The target was the cyanophage baseplate Pam3 plug gp18 domain-containing protein.

Target sequence: MKKVIPLVGGESNANYSQLIDLGDYSYQVILHYQQSGQWSLDLIADGDVGEIPTTTVDEDNYVAMGVMLEGGADLVASYGIRKLFGQLFFVGEEATLDNLGSANQLLWFSPDDAVTF

Starting minibinder sequence: QSNLKKSKEAVKEVVDAILKILKKGPDFDEDKVGELLADIYIELAGQPEELKEIAKEVFREFIRIVKNSESMREKFENNKDKLKQYLAAMILAQ

Predicted complex (target, then binder):
Amino acid sequence: MKKVIPLVGGESNANYSQLIDLGDYSYQVILHYQQSGQWSLDLIADGDVGEIPTTTVDEDNYVAMGVMLEGGADLVASYGIRKLFGQLFFVGEEATLDNLGSANQLLWFSPDDAVTF
Amino acid sequence: QSNLKKSKEAVKEVVDAILKILKKGPDFDEDKVGELLADIYIELAGQPEELKEIAKEVFREFIRIVKNSESMREKFENNKDKLKQYLAAMILAQ
């Protein structure tokens, strides 16, 4: 299964969150536009996420924290969760404050569709 | 998945071709390079010829992005694995 995670840019959306279903589980996705000029993403479990490891911070169960939206390899590769969560890829133009989600896409690939090469 | 093995080989060859092009600098013809990369991918991935135009548009868009962004070009020139996964994601999203 592959899914486009909807993103919205602009000053009014510089810090926002949404709930999204990725496969069998639900997550809160939090987007922040940083002073560095980059967008970051937090991924928080919304209820049960099975065997996917989380870290609890202020009663929130983080799957990933402070992940920069940039083109390249799987954004959560360092978390070692490919076989349980899958992968995140950012494709298209480099993110700016205003172009997020319009000139670029955030893609989720399920464990069964993961890029392993 | 037998198609995964063919896709892996095709992406590797496309990556190698892109790295050679990037080493020569950013002065390249997007349409010609896009067609060359599509030919490589269609042949090695064993994809139907009908998909060549879609592949050409994907590679043309990638080439346009790296031509117009020094930071994206520098990122991929210095990291073959990032380039490989990025291209695989773009192709497999189609």

All structures and binding outcomes described here were computed by a predictive model, and none was measured experimentally.

## Candidate 1

The starting design served as the template for R64D/M72L/F76Y/L92V. Binder Arg64 formed a salt bridge with target Glu93, Met72 lay against target Glu94, and Phe76 grazed target Gly72. Leu92 touched target Phe109 and hydrogen-bonded through its backbone to target Lys2.

Predicted affinity was much lower, and the template was kept. No reliable pose emerged. Placing aspartate near Glu93 may have caused repulsion, but the mutations were not separated.

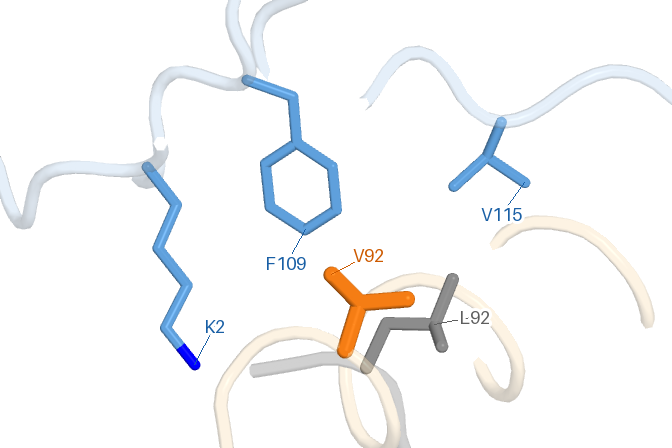
L92V beside target Lys2, Phe109 and Val115, with the old side chain gray, the new one orange and target residues blue. Each close-up shows one of several predicted models, with close polar atoms joined by dashes; the text follows the consensus of the predictions, so the two can differ.

## Candidate 2

L4M changed a binder loop leucine that rested on target Phe117. The mutation was predicted to be neutral and was not retained. Met4 made no persistent target contact, suggesting that the leucine's contact had contributed little.

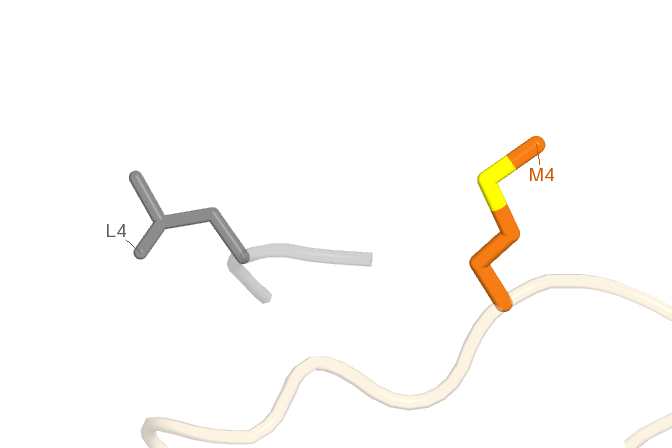
L4M, with the old binder laid onto the new pose and no target residue close enough to draw.

## Candidate 3

R64K replaced the helix 3 arginine that paired with target Glu93. Computed binding went down, leaving the template unchanged. The binder could not be placed with confidence. Lysine preserved the charge, so arginine's longer reach or its ability to form paired hydrogen bonds probably mattered.

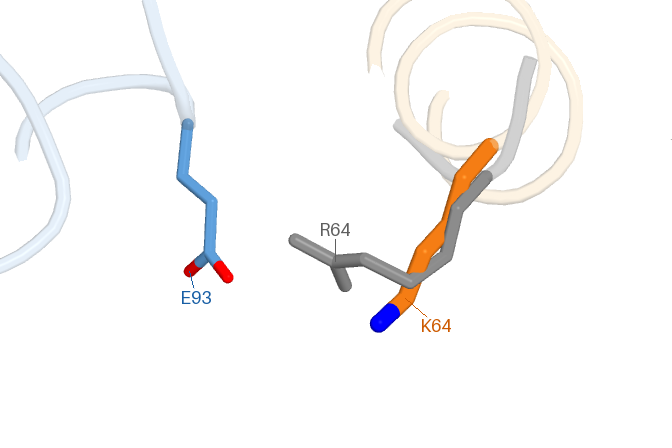
R64K beside target Glu93.

## Candidate 4

Q85G removed a helix 5 side chain that touched target Ala73 and hydrogen-bonded to the backbone of target Asp74. The predicted effect was strongly negative, and Gln85 stayed. No dependable complex was obtained. Glycine could not supply those side-chain interactions, and its flexibility may also have weakened the helix.

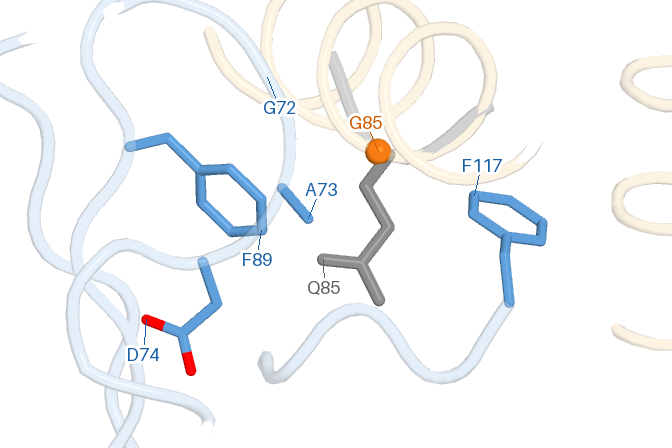
Q85G with target Gly72, Ala73, Asp74, Phe89 and Phe117.

## Candidate 5

K75E reversed a charge in helix 4, where the lysine formed a salt bridge with target Glu70 and a hydrogen bond to the backbone of target Gly71. Predicted affinity was lower, so the mutation was dropped. The pose was uncertain, but glutamate would be expected to repel Glu70, and its charged side chain cannot donate a hydrogen bond.

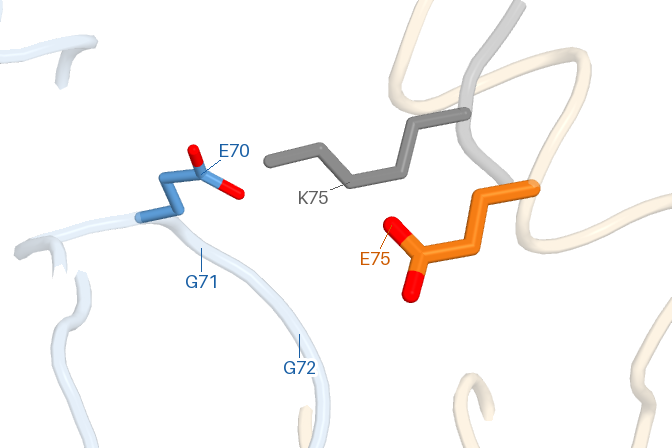
K75E near target Glu70, Gly71 and Gly72.

## Candidate 6

K8V/I65Y/S71H/K84F altered four binder helices. Lys8 and Lys84 had contacted target Phe117, Ile65 had rested on target Gly92, and Ser71 had hydrogen-bonded to target Glu94.

Computed binding fell sharply, and the template stood. The model settled on no clear arrangement. Larger rings may have crowded the interface, although no single mutation could be blamed.

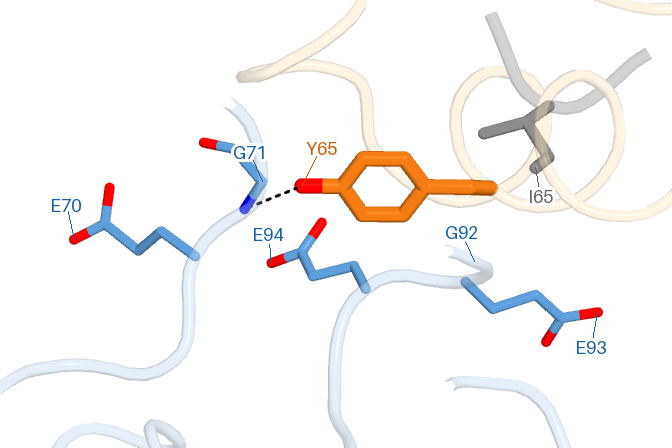
I65Y with target Glu70, Gly71, Gly92, Glu93 and Glu94.

## Candidate 7

Y86W enlarged a ring in helix 5. Binder Tyr86 sat against target Gly71, Gly72 and Val91 and hydrogen-bonded to the backbone of target Gly92.

The mutation was predicted to be deleterious and was discarded. Its contacts could not be assigned reliably. Glycines let a ring approach the target backbone closely, and tryptophan was perhaps too bulky for that fit.

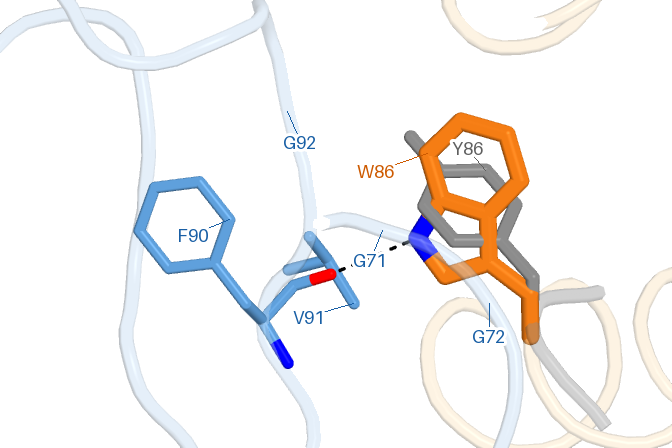
Y86W among target Gly71, Gly72, Val91 and Gly92.

## Candidate 8

Y86I put a branched aliphatic side chain in place of the same tyrosine, beside target Gly71, Gly72, Val91 and Gly92. Predicted affinity was far lower, and the template again kept tyrosine. No trustworthy pose resulted. Isoleucine offers neither a flat ring nor a polar group, suggesting that hydrophobicity alone was insufficient here.

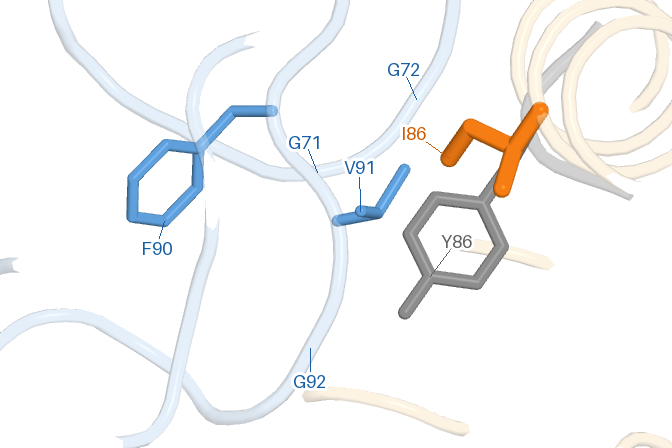
Y86I laid onto the earlier design's pose, with target Gly71, Gly72, Val91 and Gly92.

## Candidate 9

S71E replaced the helix 4 serine that hydrogen-bonded to target Glu94. The predicted effect was negative, so Ser71 remained. The binding geometry was unresolved, but exchanging a small hydrogen-bond donor for a carboxylate probably brought like charges together.

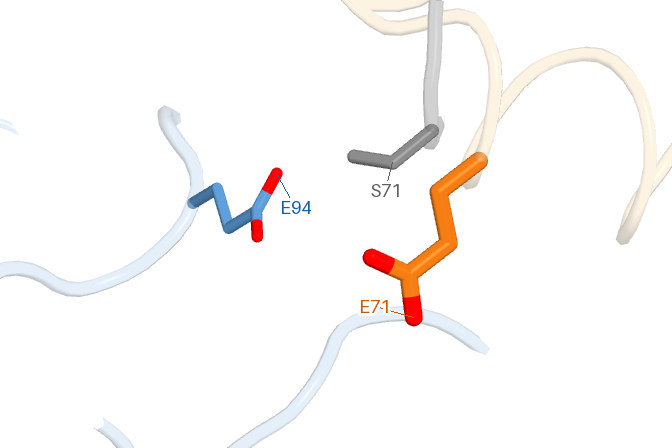
S71E beside target Glu94.

## Candidate 10

I65L/K75D/Q85A/L92Y changed four contacting residues. Binder Ile65 had met target Gly92, Lys75 target Glu70 and Gly71, Gln85 target Ala73 and Asp74, and Leu92 target Lys2 and Phe109.

The set was predicted to be highly deleterious and was rejected. It gave no convincing pose. Charge reversal at 75 and truncation at 85 resembled candidates 5 and 4, making both plausible contributors.

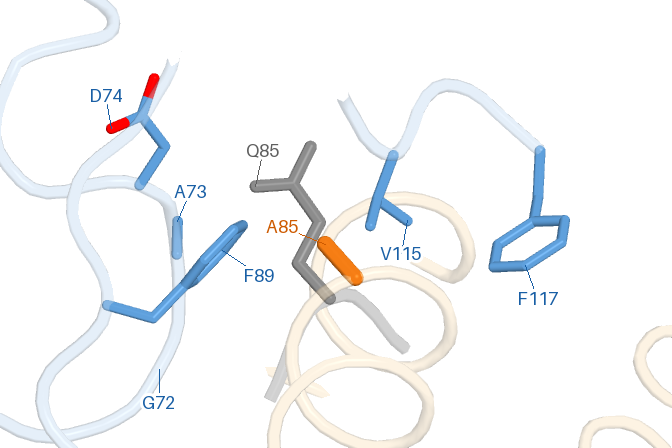
Q85A with target Gly72, Ala73, Asp74, Phe89, Val115 and Phe117.

## Candidate 11

Y86H substituted a smaller ring for the tyrosine that touched target Gly71, Gly72 and Val91 and bonded to the Gly92 backbone. Predicted affinity was much higher, and this candidate became the template.

His86 kept the same packing partners but hydrogen-bonded to the backbone of target Gly72 instead. Together with the tryptophan and isoleucine results, this suggested that the site preferred a compact, flat, polar ring able to reach exposed backbone.

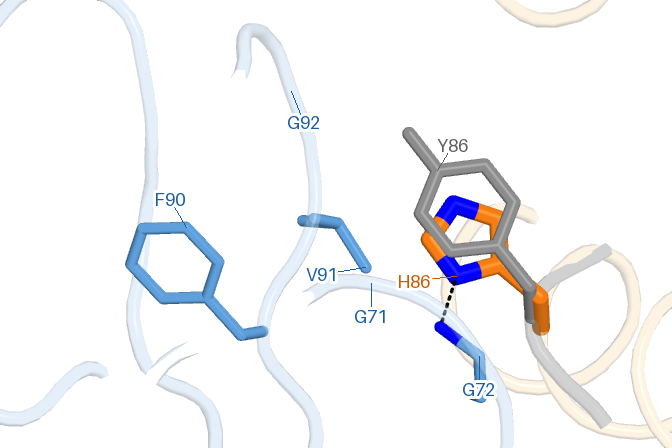
Y86H among target Gly71, Gly72, Val91 and Gly92.

## Candidate 12

K8P replaced a helix 1 lysine lying against target Phe117. Computed binding went up, and the mutation joined the template.

Pro8 still touched Phe117, while binder Lys6 gained contact with that ring and a hydrogen bond to the backbone of target Ala114. Binder Leu4 lost its contact with Phe117, as did Phe76 with target Gly72. Proline is often tolerated near the start of a helix, and its rigidity may have repositioned the preceding loop.

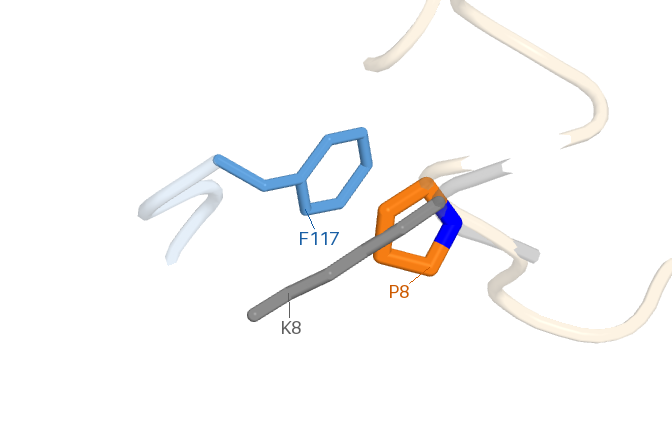
K8P beside target Phe117.

## Candidate 13

Q1S/K6F/F28Y/L92A altered three loop positions and helix 5. Binder Gln1 had brushed target Lys2, Lys6 had engaged target Ala114 and Phe117, and Phe28 had no stable target contact. Leu92 had met target Lys2 and Phe109.

The predicted effect was positive, and all four mutations were carried forward. Phe6 lay across target Val115, Thr116 and Phe117, Ala92 preserved the leucine's contacts, and Ser1 and Tyr28 had no lasting target partners. The hydrogen bonds from binder Ser69 to target Glu94 and binder Lys84 to target Phe117 disappeared, as did the contact of binder Ala88 with target Val115. Added nonpolar packing at 6 and reduced bulk at 92 may have outweighed these losses.

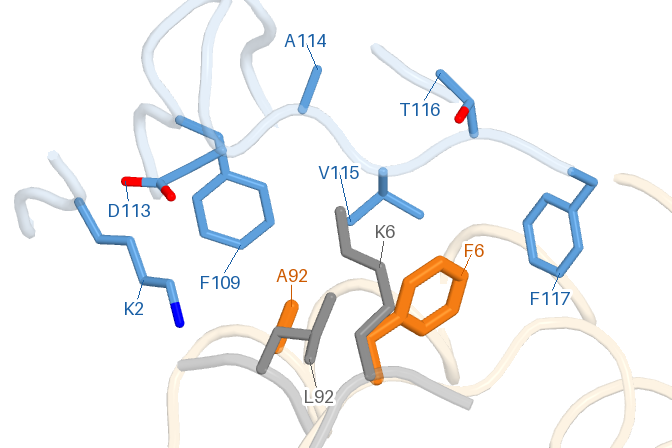
K6F/L92A with target Lys2, Phe109, Val115, Thr116 and Phe117.

## Candidate 14

In E9K/V66L/E77L/A88G, only binder Ala88 in helix 5 had consistently touched the target, at Phe117. The combination was predicted to be beneficial and became the template.

Gly88 only grazed target Val115 and Phe117, and the other new residues made no regular target contacts. Binder Ser69 regained its hydrogen bond to target Glu94, while Phe6 left target Thr116. These shifts did not clearly explain the gain.

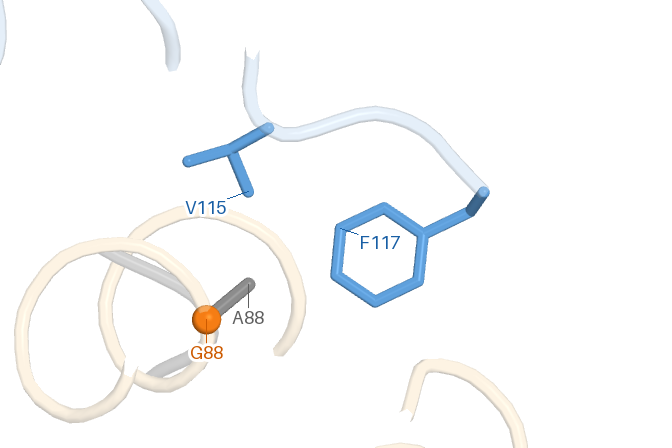
A88G near target Val115 and Phe117.

## Candidate 15

K12E reversed the charge of a helix 1 residue resting on target Phe117. Predicted affinity was essentially unchanged, and the template kept lysine. Glu12 only skimmed the ring, so this contact was probably peripheral.

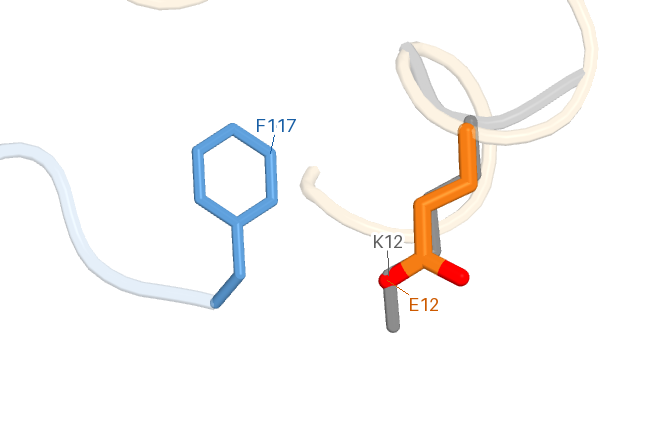
K12E beside target Phe117.

## Candidate 16

A92L restored the original leucine where alanine touched target Phe109 and bonded through its backbone to target Lys2. Computed binding went down steeply, so Ala92 was retained.

Leu92 kept both interactions and added target Val115. Target Phe117 gained a backbone hydrogen bond from binder Lys84 and contact with binder Gln85, but lost binder Pro8, Val11 and Lys12. The larger side chain apparently shifted the target's C-terminal tail away from helix 1, showing how an extra local contact can carry a cost elsewhere.

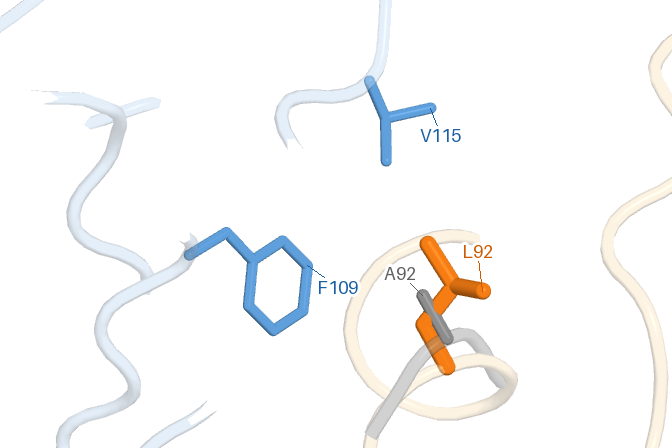
A92L beside target Phe109 and Val115.

## Candidate 17

P8F/K12Y/S71Y/A92D introduced three rings and an acid. Binder Pro8 and Lys12 had touched target Phe117, Ser71 had bonded to target Glu94, and Ala92 had met target Lys2 and Phe109.

Predicted affinity was far lower, and the template was unchanged. The complex was too uncertain to interpret. Crowding by the rings or a charge against nonpolar Phe109 could have contributed.

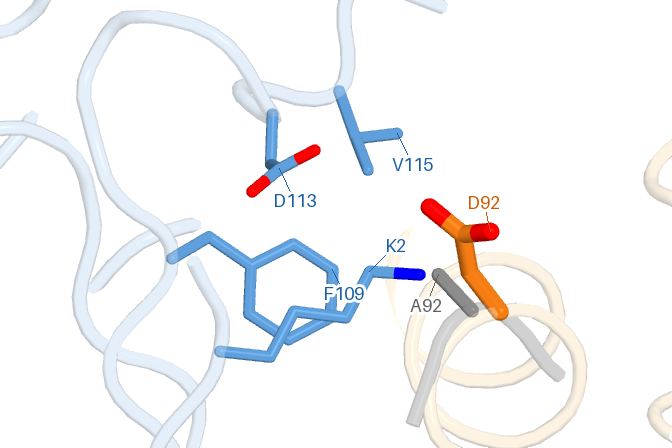
A92D with target Lys2, Phe109, Asp113 and Val115.

## Candidate 18

F6K/P8K/E61D/A92L restored three starting residues and shortened binder Glu61, which lacked a steady target partner. Phe6 had covered target Val115 and Phe117, Pro8 had touched Phe117, and Ala92 had met target Lys2 and Phe109.

The predicted effect was strongly negative, and none was kept. Lys6 and Asp61 made no stable target contacts, Lys8 touched Phe117, and Leu92 again added Val115. Binder Ala89 gained target Phe109, but Lys12 lost Phe117 and Arg64 lost its salt bridge to target Glu93. Given candidate 16, Leu92 was a likely contributor, perhaps compounded by the other reversions.

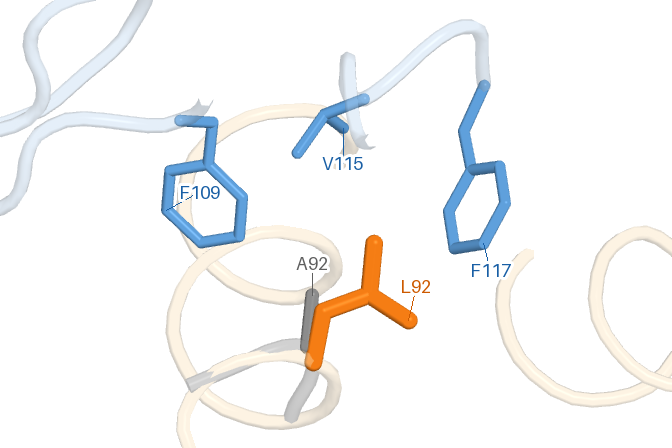
A92L with target Phe109, Val115 and Phe117.

## Candidate 19

R64T/F76Y/K82E/G88S spanned helices 3 to 5. Binder Arg64 had paired with target Glu93, Phe76 and Lys82 had rested on target Gly72, and Gly88 had brushed target Val115 and Phe117.

Computed binding dropped greatly, and the template stood. Thr64 lost the salt bridge, Tyr76 hydrogen-bonded to the backbone of target Gly71 and Gly72, and Glu82 still touched Gly72. Ser88 contacted Phe117, which separated from binder Phe6, Pro8 and Val11. The lost charge pair and tail packing probably outweighed the new hydrogen bonds.

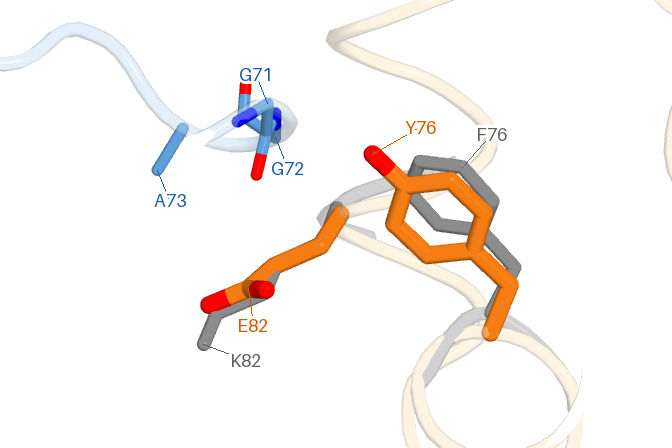
F76Y/K82E near target Gly71, Gly72 and Ala73.

## The final design

Candidate 14 was the best design, with much higher predicted affinity than the start. It carried Q1S/K6F/K8P/E9K/F28Y/V66L/E77L/Y86H/A88G/L92A.

Final sequence: SSNLKFSPKAVKEVVDAILKILKKGPDYDEDKVGELLADIYIELAGQPEELKEIAKEVFREFIRILKNSESMREKFLNNKDKLKQHLGAMIAAQ

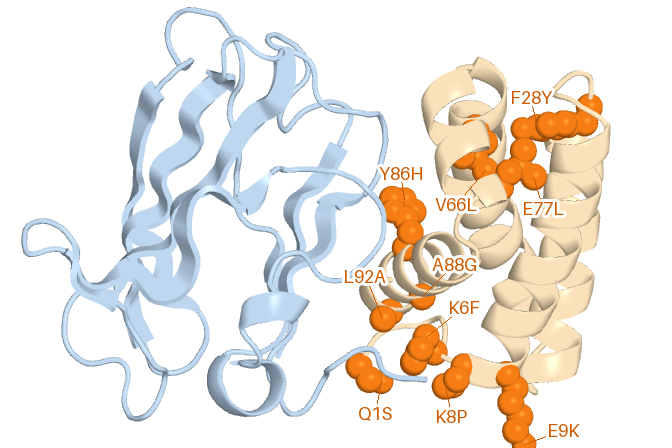
The final complex, with the target pale blue, the binder pale orange and side chains that differ from the start as orange spheres.

## What the target wants

The predictions favored a compact polar ring, histidine, at binder position 86, against target Gly71, Gly72 and Val91, with binder Gln85 reaching the backbone of target Asp74. The acidic target loops were best served by positive charges and hydrogen-bond donors: binder Arg64 for Glu93, Ser71 for Glu94, and Lys75 near Glu70 and Gly71.

At the target's nonpolar tail, the predictions favored binder Pro8 against Phe117 and a small residue, alanine, at 92 beside target Phe109. Binder Phe6 and Gly88 suited this arrangement, although neither was tested alone. The changes to avoid were acids at 71 or 75, replacement of Arg64 even by lysine, glycine at 85, tryptophan or isoleucine at 86, and added bulk at 92 that could separate the tail from helix 1.